Client: The target is a bacterial carrier domain-containing protein: MTTNDWTRAQLVECVLESVRQLLAVGADFNPQSDLVAAGLDSLAVTQLMLAIEERTGIWVDESRLTPDNLRSAETLAACVYEQLADG

The starting nanobody, numbered sequentially along its chain, is: EVQLVESGGGLVQPGGSLRLSCAASGSTADIDFKAWYRQAPGKGRELVAGIFINGGIKYADSVKGRFTISRDNAKNTLYLQMNSLRPEDTAVYYCAFILFDMGSYPLTRYWGQGTLVTVSS

In silico complex, binder last:
């Protein structure tokens, strides 16, 4: 119910917050920063998806978890936003 | 391919205890997260507790201090010790194993069939 109130900008911030807790990134890390270059690995992806589920109630469909969608916080947040809008 | 079978559910009074088991078959060495979820009537599934491949443990706030997750890798079994049970813990409990393959990018969440836990006075 409250999960339908998420804006794209709010989802970007949610994803960034989760990335900062999971990866050793600095304050200058931004929504366009490359997640794989920052150390995103299999475990971190799993941790990130679980953090998103906890915050939003959404488990991102496996078909949406592509290299392009996992490139940055912005692309991943857009993916989550689109899935929320479709549901 | 991973197959999961839960057991240990039942009827218990408030304040009681139960121990759930999840027997896994198949290759589980690469599983990133082994977890218990629960689903109460009319609600979605929620994470209760999980163990990451690196040993990190996560609990839902509602169960911290009361539930303990553990594993026995030799028996390929995941456990949930549930103490101080409350009526609001009533749910079907599901075992879930999560695998993400960075090479092929499928995220797979394997589910058991569930075991019912009923806590009633």
């Amino acid at each position: 119910m409250t999960t339908n109130d998420w804006t794209r900008a709010q989802l970007v911030e949610c994803v960034l917050e989760s990335v900062r807790q999971l990866l050793a990134v600095g304050a200058d890390f931004n929504p366009q920063s490359d997640l794989v270059a920052a150390g995103l690995d299999s475990l971190a992806v799993t941790q990130l998806m679980l953090a998103i589920e906890e915050r939003t109630g959404i488990w991102v469909d496996e078909s949406r978890l592509t290299p392009d969608n996992l490139r940055s916080a912005e692309t991943l947040a857009a993916c989550v936003y689109e899935q929320l809008a479709d549901g | 391919e991973v197959q999961l079978v839960e057991s240990g559910g039942g009827l218990v009074q408030p304040g009681g205890s139960l121990r759930l088991s999840c027997a896994a078959s198949g290759s589980t060495a690469d599983i990133d997260f082994k977890a218990w979820y629960r689903q109460a009537p009319g609600k979605g599934r929620e994470l209760v507790a999980g163990i990451f491949i690196n040993g990190g443990i996560k609990y839902a706030d509602s169960v911290k201090g009361r539930f303990t997750i553990s594993r026995d890798n030799a028996k390929n079994t995941l456990y949930l010790q549930m103490n101080s049970l409350r009526p609001e813990d009533t749910a079907v409990y599901y075992c879930a194993f999560i695998l993400f393959d960075m090479g092929s990018y499928p995220l797979t969440r394997y589910w058991g069939q569930g075991t019912l836990v009923t806590v009633s006075s």

Consultant: Every structure and effect on binding here is a computed prediction, presumably a sensible estimate, but never a measurement.

Client: What happens with K58R in the nanobody's CDR2 and I98S in its CDR3?

Consultant: This variant is predicted to bind far worse, so the start remains the running best. Originally, K58 forms a salt bridge with the target's E54, and I98 rests against its T46 and W59. The variant has no reliable placement. Arginine keeps the charge while serine gives up hydrophobic bulk, but their effects cannot be separated.

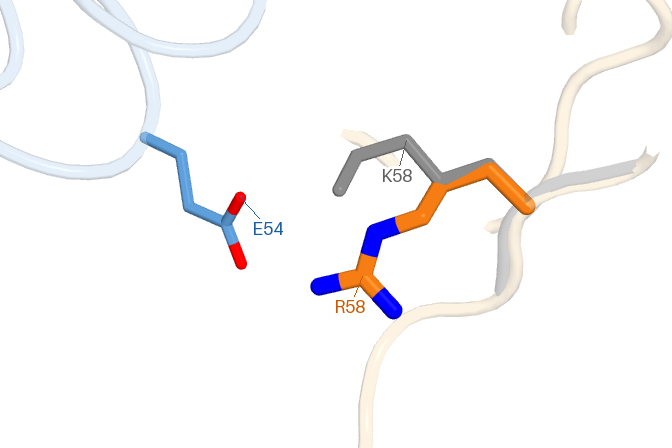
K58R near the target's E54, overlaid on the earlier pose, with the old side chain gray, the new one orange and target residues blue. These views use one predicted model apiece and draw its polar contacts as dashes; a bond that most other predictions lack is treated as absent in the text.

Client: What about L99Q in CDR3?

Consultant: It comes out ahead in the prediction and becomes the running best. Neither leucine nor glutamine touches the target consistently, so contacts do not explain the gain. A polar side chain may suit the loop's own surroundings better.

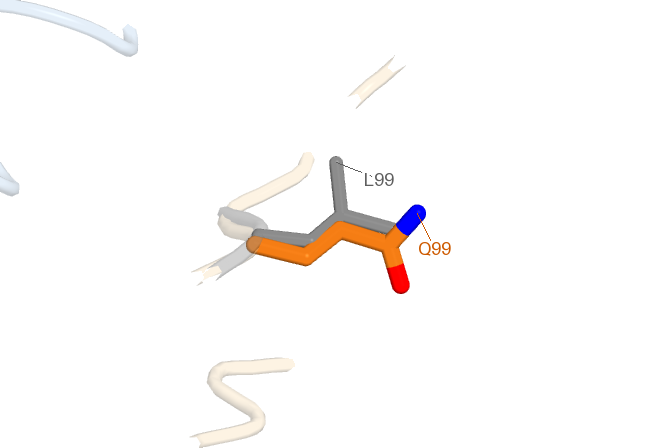
L99Q, with no target residue near enough to draw.

Client: And next door, F100L?

Consultant: The calculation disfavors it. F100 lies against the target's S42 and V45, and its backbone hydrogen-bonds to S42. Leucine touches the same residues but loses that bond, which may explain the decline. The binder's I98 and Y105 also lose contacts, though its L107 reaches the target's M49.

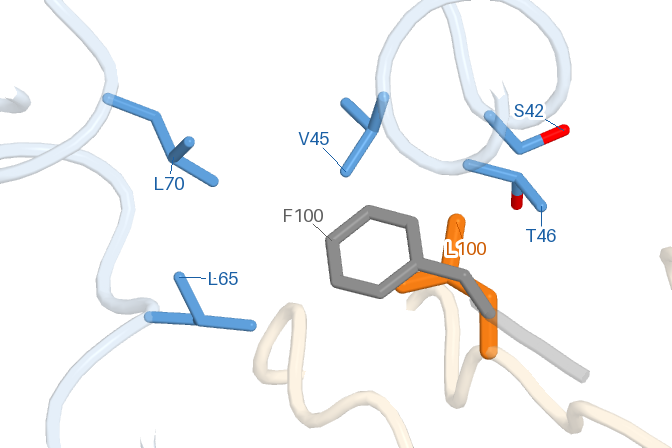
F100L beside the target's S42, V45 and T46.

Client: How does F33M in CDR1 fare?

Consultant: It is predicted to be severely damaging. F33 leans on L50 in a target helix, whereas the methionine variant has no dependable binding arrangement. Methionine is hydrophobic too, so the ring's rigid shape probably matters.

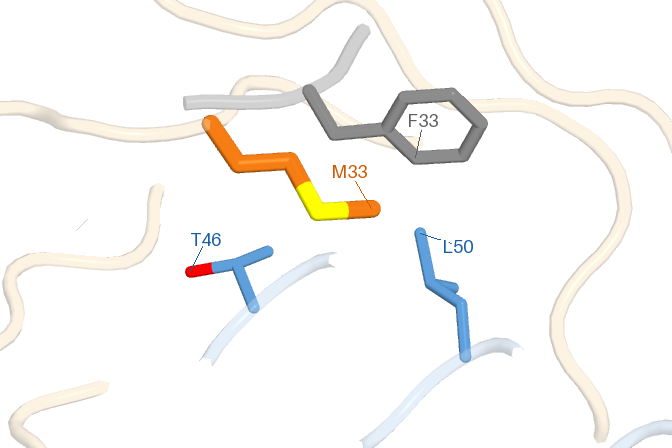
F33M beside the target's T46 and L50.

Client: What does F52T do in CDR2?

Consultant: It is expected to reduce affinity sharply. F52 covers L43, Q47 and L50 along a face of the target's helix. With threonine the model cannot place the nanobody convincingly, plausibly because such a short side chain cannot span that patch.

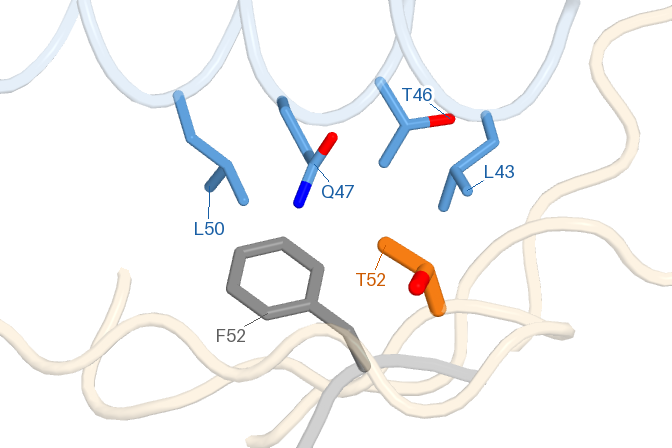
F52T facing the target's L43, Q47 and L50.

Client: Suppose I98R and R109I are made together in CDR3?

Consultant: The pair comes out far behind in the prediction. In the running best, I98 nestles among the target's T46, L50 and W59, while R109 lies against W59 and forms a salt bridge with E53. No trustworthy complex emerges for the variant. Putting a charge into a hydrophobic patch and removing a salt bridge could each be responsible.

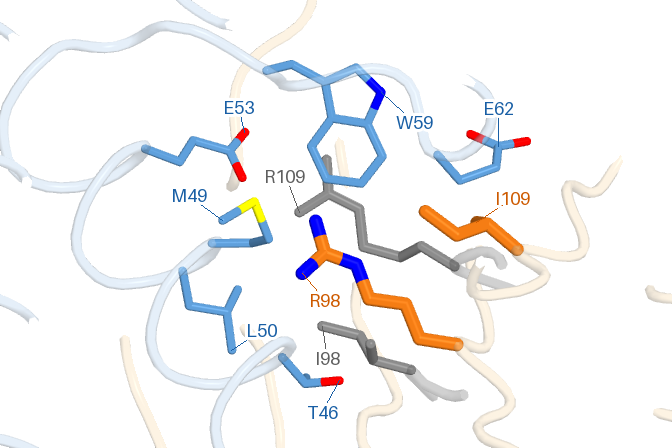
I98R and R109I near the target's L50, E53 and W59.

Client: And I98A alone?

Consultant: That is predicted to bind worse. Alanine keeps none of isoleucine's steady contacts with the target's T46, L50 and W59, and presumably leaves a gap. The binder's F100 gains contact with the target's L70, but its Y105 slips off T66.

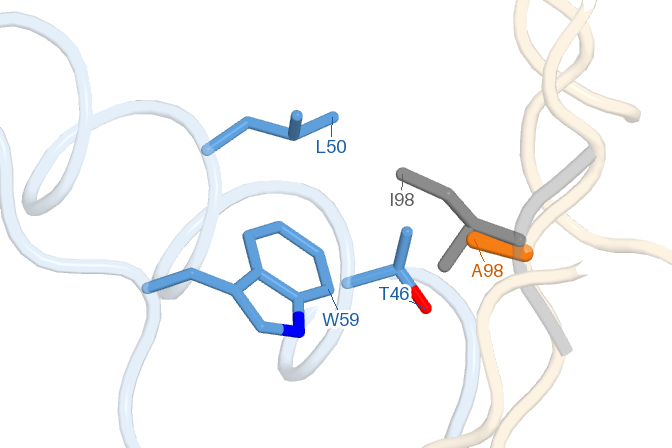
I98A opposite the target's T46, L50 and W59.

Client: Back at position 100, what about F100I?

Consultant: It falls behind in the prediction. Like leucine, isoleucine still touches the target's S42 and V45 but lacks the backbone hydrogen bond to S42. The binder's D32 also loses its hydrogen bond to T46, amid other shifts. Hydrophobic contact alone seems insufficient here.

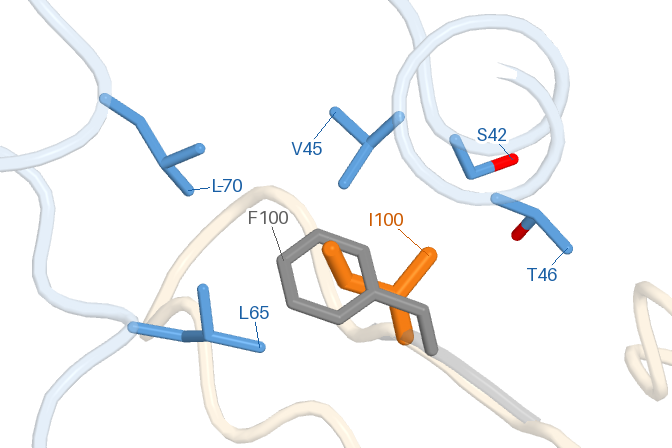
F100I beside the target's S42, V45 and T46.

Client: How does F52I compare with the running best?

Consultant: The calculation strongly disfavors it. Phenylalanine's fit over the target's L43, Q47 and L50 gives way to an uncertain placement. Since hydrophobic isoleucine and polar threonine both do badly, I infer that the ring's breadth is what counts.

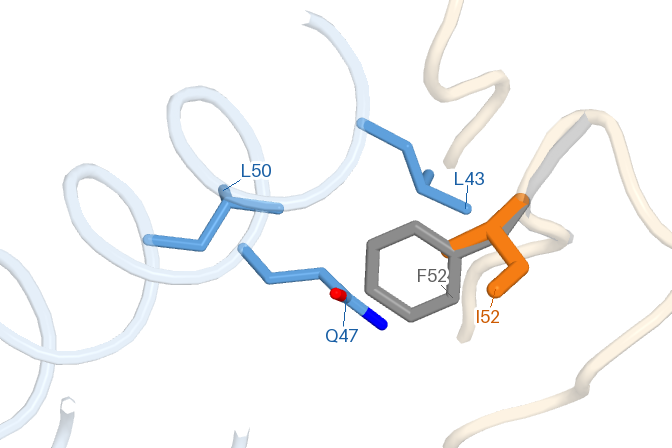
F52I overlaid on the earlier pose, near the target's L43, Q47 and L50.

Client: What follows from M102V in CDR3?

Consultant: A large drop in affinity is expected. M102 touches the target's D41 and S42, and the valine variant yields no credible complex. Valine's branching close to the backbone might disturb the loop, but the contacts do not settle the cause.

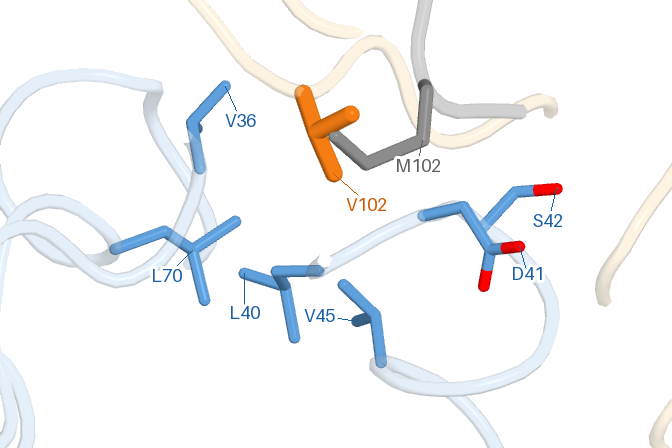
M102V near the target's D41, S42 and V45.

Client: And F100E?

Consultant: It is predicted to be advantageous, and joins L99Q in the running best. Glutamate gives up the ring's packing on the target's S42 and V45 but hydrogen-bonds to S42. Leucine and isoleucine both lacked a bond to that serine, which suggests it matters more than hydrophobic bulk.

The loop's other contacts shift too: Y105 trades the target's T66 for V45, L107 gains T46 and M49, and M102 leaves D41 and S42. Those methionine contacts therefore appear dispensable.

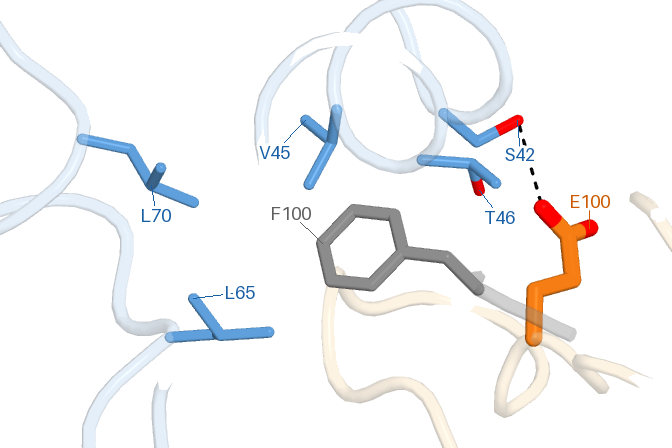
F100E beside the target's S42, V45 and T46.

Client: What does the model make of F33Q?

Consultant: It predicts much weaker binding. F33's contact with the target's L50 is replaced by no well-defined arrangement. Glutamine, like methionine, is flexible and lacks a ring, which supports a preference for an aromatic side chain here.

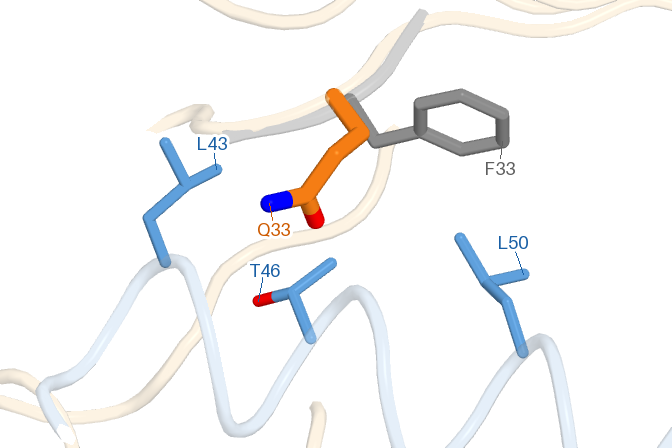
F33Q overlaid on the earlier pose, near the target's T46 and L50.

Client: And its CDR1 neighbor, with D32L?

Consultant: This mutation is expected to enhance affinity, and it is carried forward. D32 touches and hydrogen-bonds to the target's T46, whereas leucine settles against S42. The binder's E100 now also nestles against S42, and R109 gains a backbone hydrogen bond with the target's E62, although Y105 and L107 lose some contact.

Aspartate is costly to strip of water, and might also repel E100 near the same serine. Relieving either burden could outweigh the lost bond.

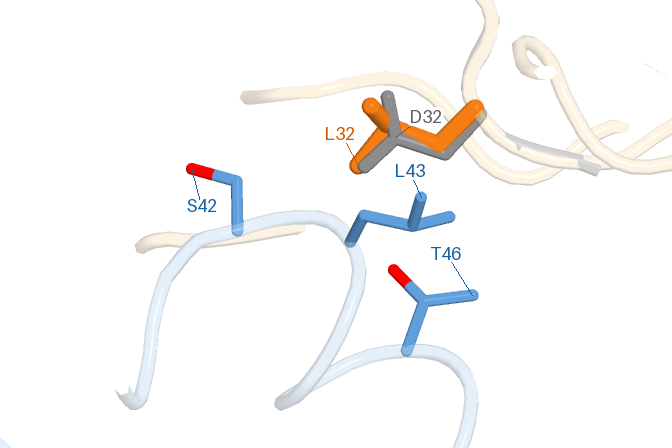
D32L beside the target's S42, L43 and T46.

Client: What about P106K in CDR3?

Consultant: It is predicted to be tolerated, with essentially no change, so the running best keeps proline. P106 only grazes the target's E62 and L65. Lysine lies against E62 without forming a salt bridge. The binder's T108 gains a hydrogen bond to E62 as R109 loses its own, perhaps an even exchange.

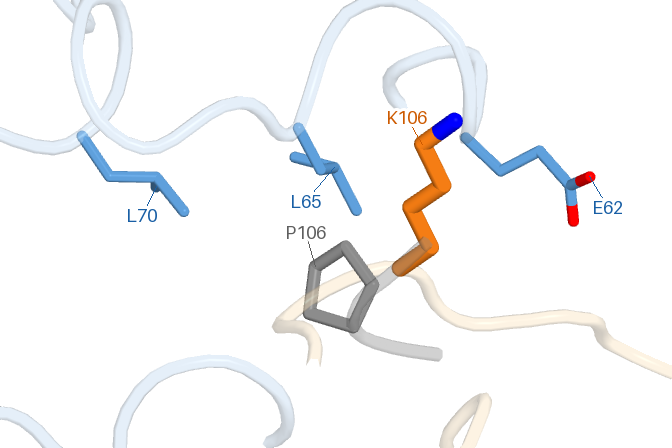
P106K near the target's E62, L65 and L70.

Client: How does R109Y turn out?

Consultant: Far behind in the prediction. R109 forms a salt bridge with the target's E53, rests on W59 and has a backbone hydrogen bond with E62. With tyrosine, the placement becomes unreliable. A ring could lie against tryptophan but cannot supply a positive charge, so the salt bridge is the likely loss.

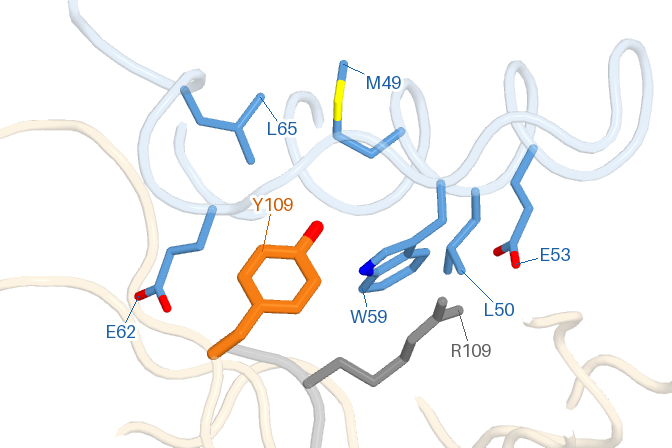
R109Y near the target's E53, W59 and E62.

Client: What happens with D30S in CDR1 plus L107I in CDR3?

Consultant: The calculation favors the pair, and both enter the running best. Position 30 has no lasting target contact before or after. At 107, isoleucine keeps the target's V45 and L65 and exchanges T46 for W59, while the binder's T108 comes to rest on E62. Isoleucine may fit this hydrophobic patch better, but neither mutation can be credited separately.

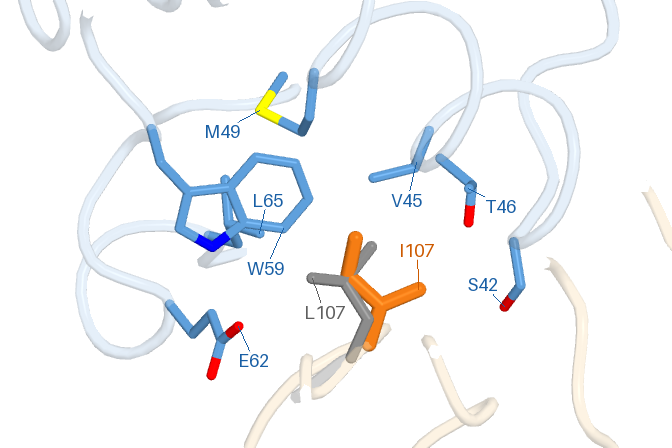
L107I among the target's V45, W59 and L65.

Client: And K58V in CDR2 with I98L in CDR3?

Consultant: That variant is predicted to bind much worse and is set aside. Valine loses the salt bridge to the target's E54, while leucine retains isoleucine's contacts with T46, L50 and W59. The binder's Y105 moves from the target's E62 and S63 to L70, P106 leaves L65, and T108 hydrogen-bonds to E62. The missing salt bridge is a natural suspect, although leucine's different shape could contribute.

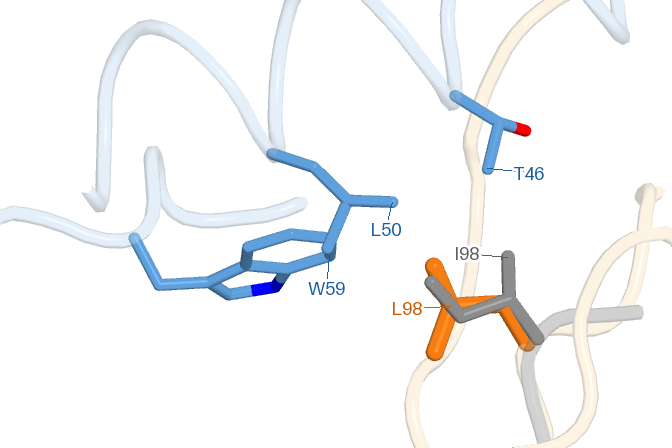
I98L against the target's T46, L50 and W59.

Client: Which design is best overall?

Consultant: The one carrying D30S, D32L, L99Q, F100E and L107I. It comes out far ahead of the start in the prediction, with a confidently modelled interface.

Its sequence is: EVQLVESGGGLVQPGGSLRLSCAASGSTASILFKAWYRQAPGKGRELVAGIFINGGIKYADSVKGRFTISRDNAKNTLYLQMNSLRPEDTAVYYCAFIQEDMGSYPITRYWGQGTLVTVSS

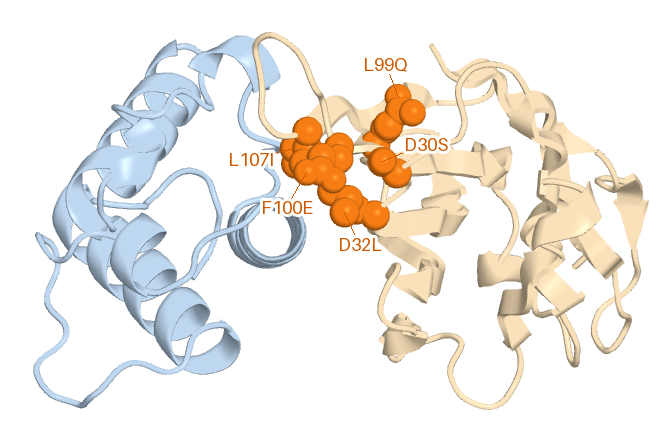
The final complex, with the target pale blue, the binder pale orange and side chains that differ from the start as orange spheres.

Client: So what does this target want from a binder?

Consultant: The predictions favor hydrophobic coverage of its helix around L43, T46 and L50, extending to the loop residues W59 and L65. On the binder, that means phenylalanines at 33 and 52 and isoleucine at 98, with isoleucine also fitting at 107. Near the target's S42, they favor a hydrogen-bonding glutamate at 100 and leucine over aspartate at 32. Away from the target, glutamine suits 99.

They also favor keeping R109 opposite the target's E53 and probably K58 opposite E54, though K58 never changes alone. What they disfavor is losing the rings at 33 and 52, shrinking 98 to alanine, placing leucine or isoleucine at 100 or valine at 102, and removing the positive charge at 109.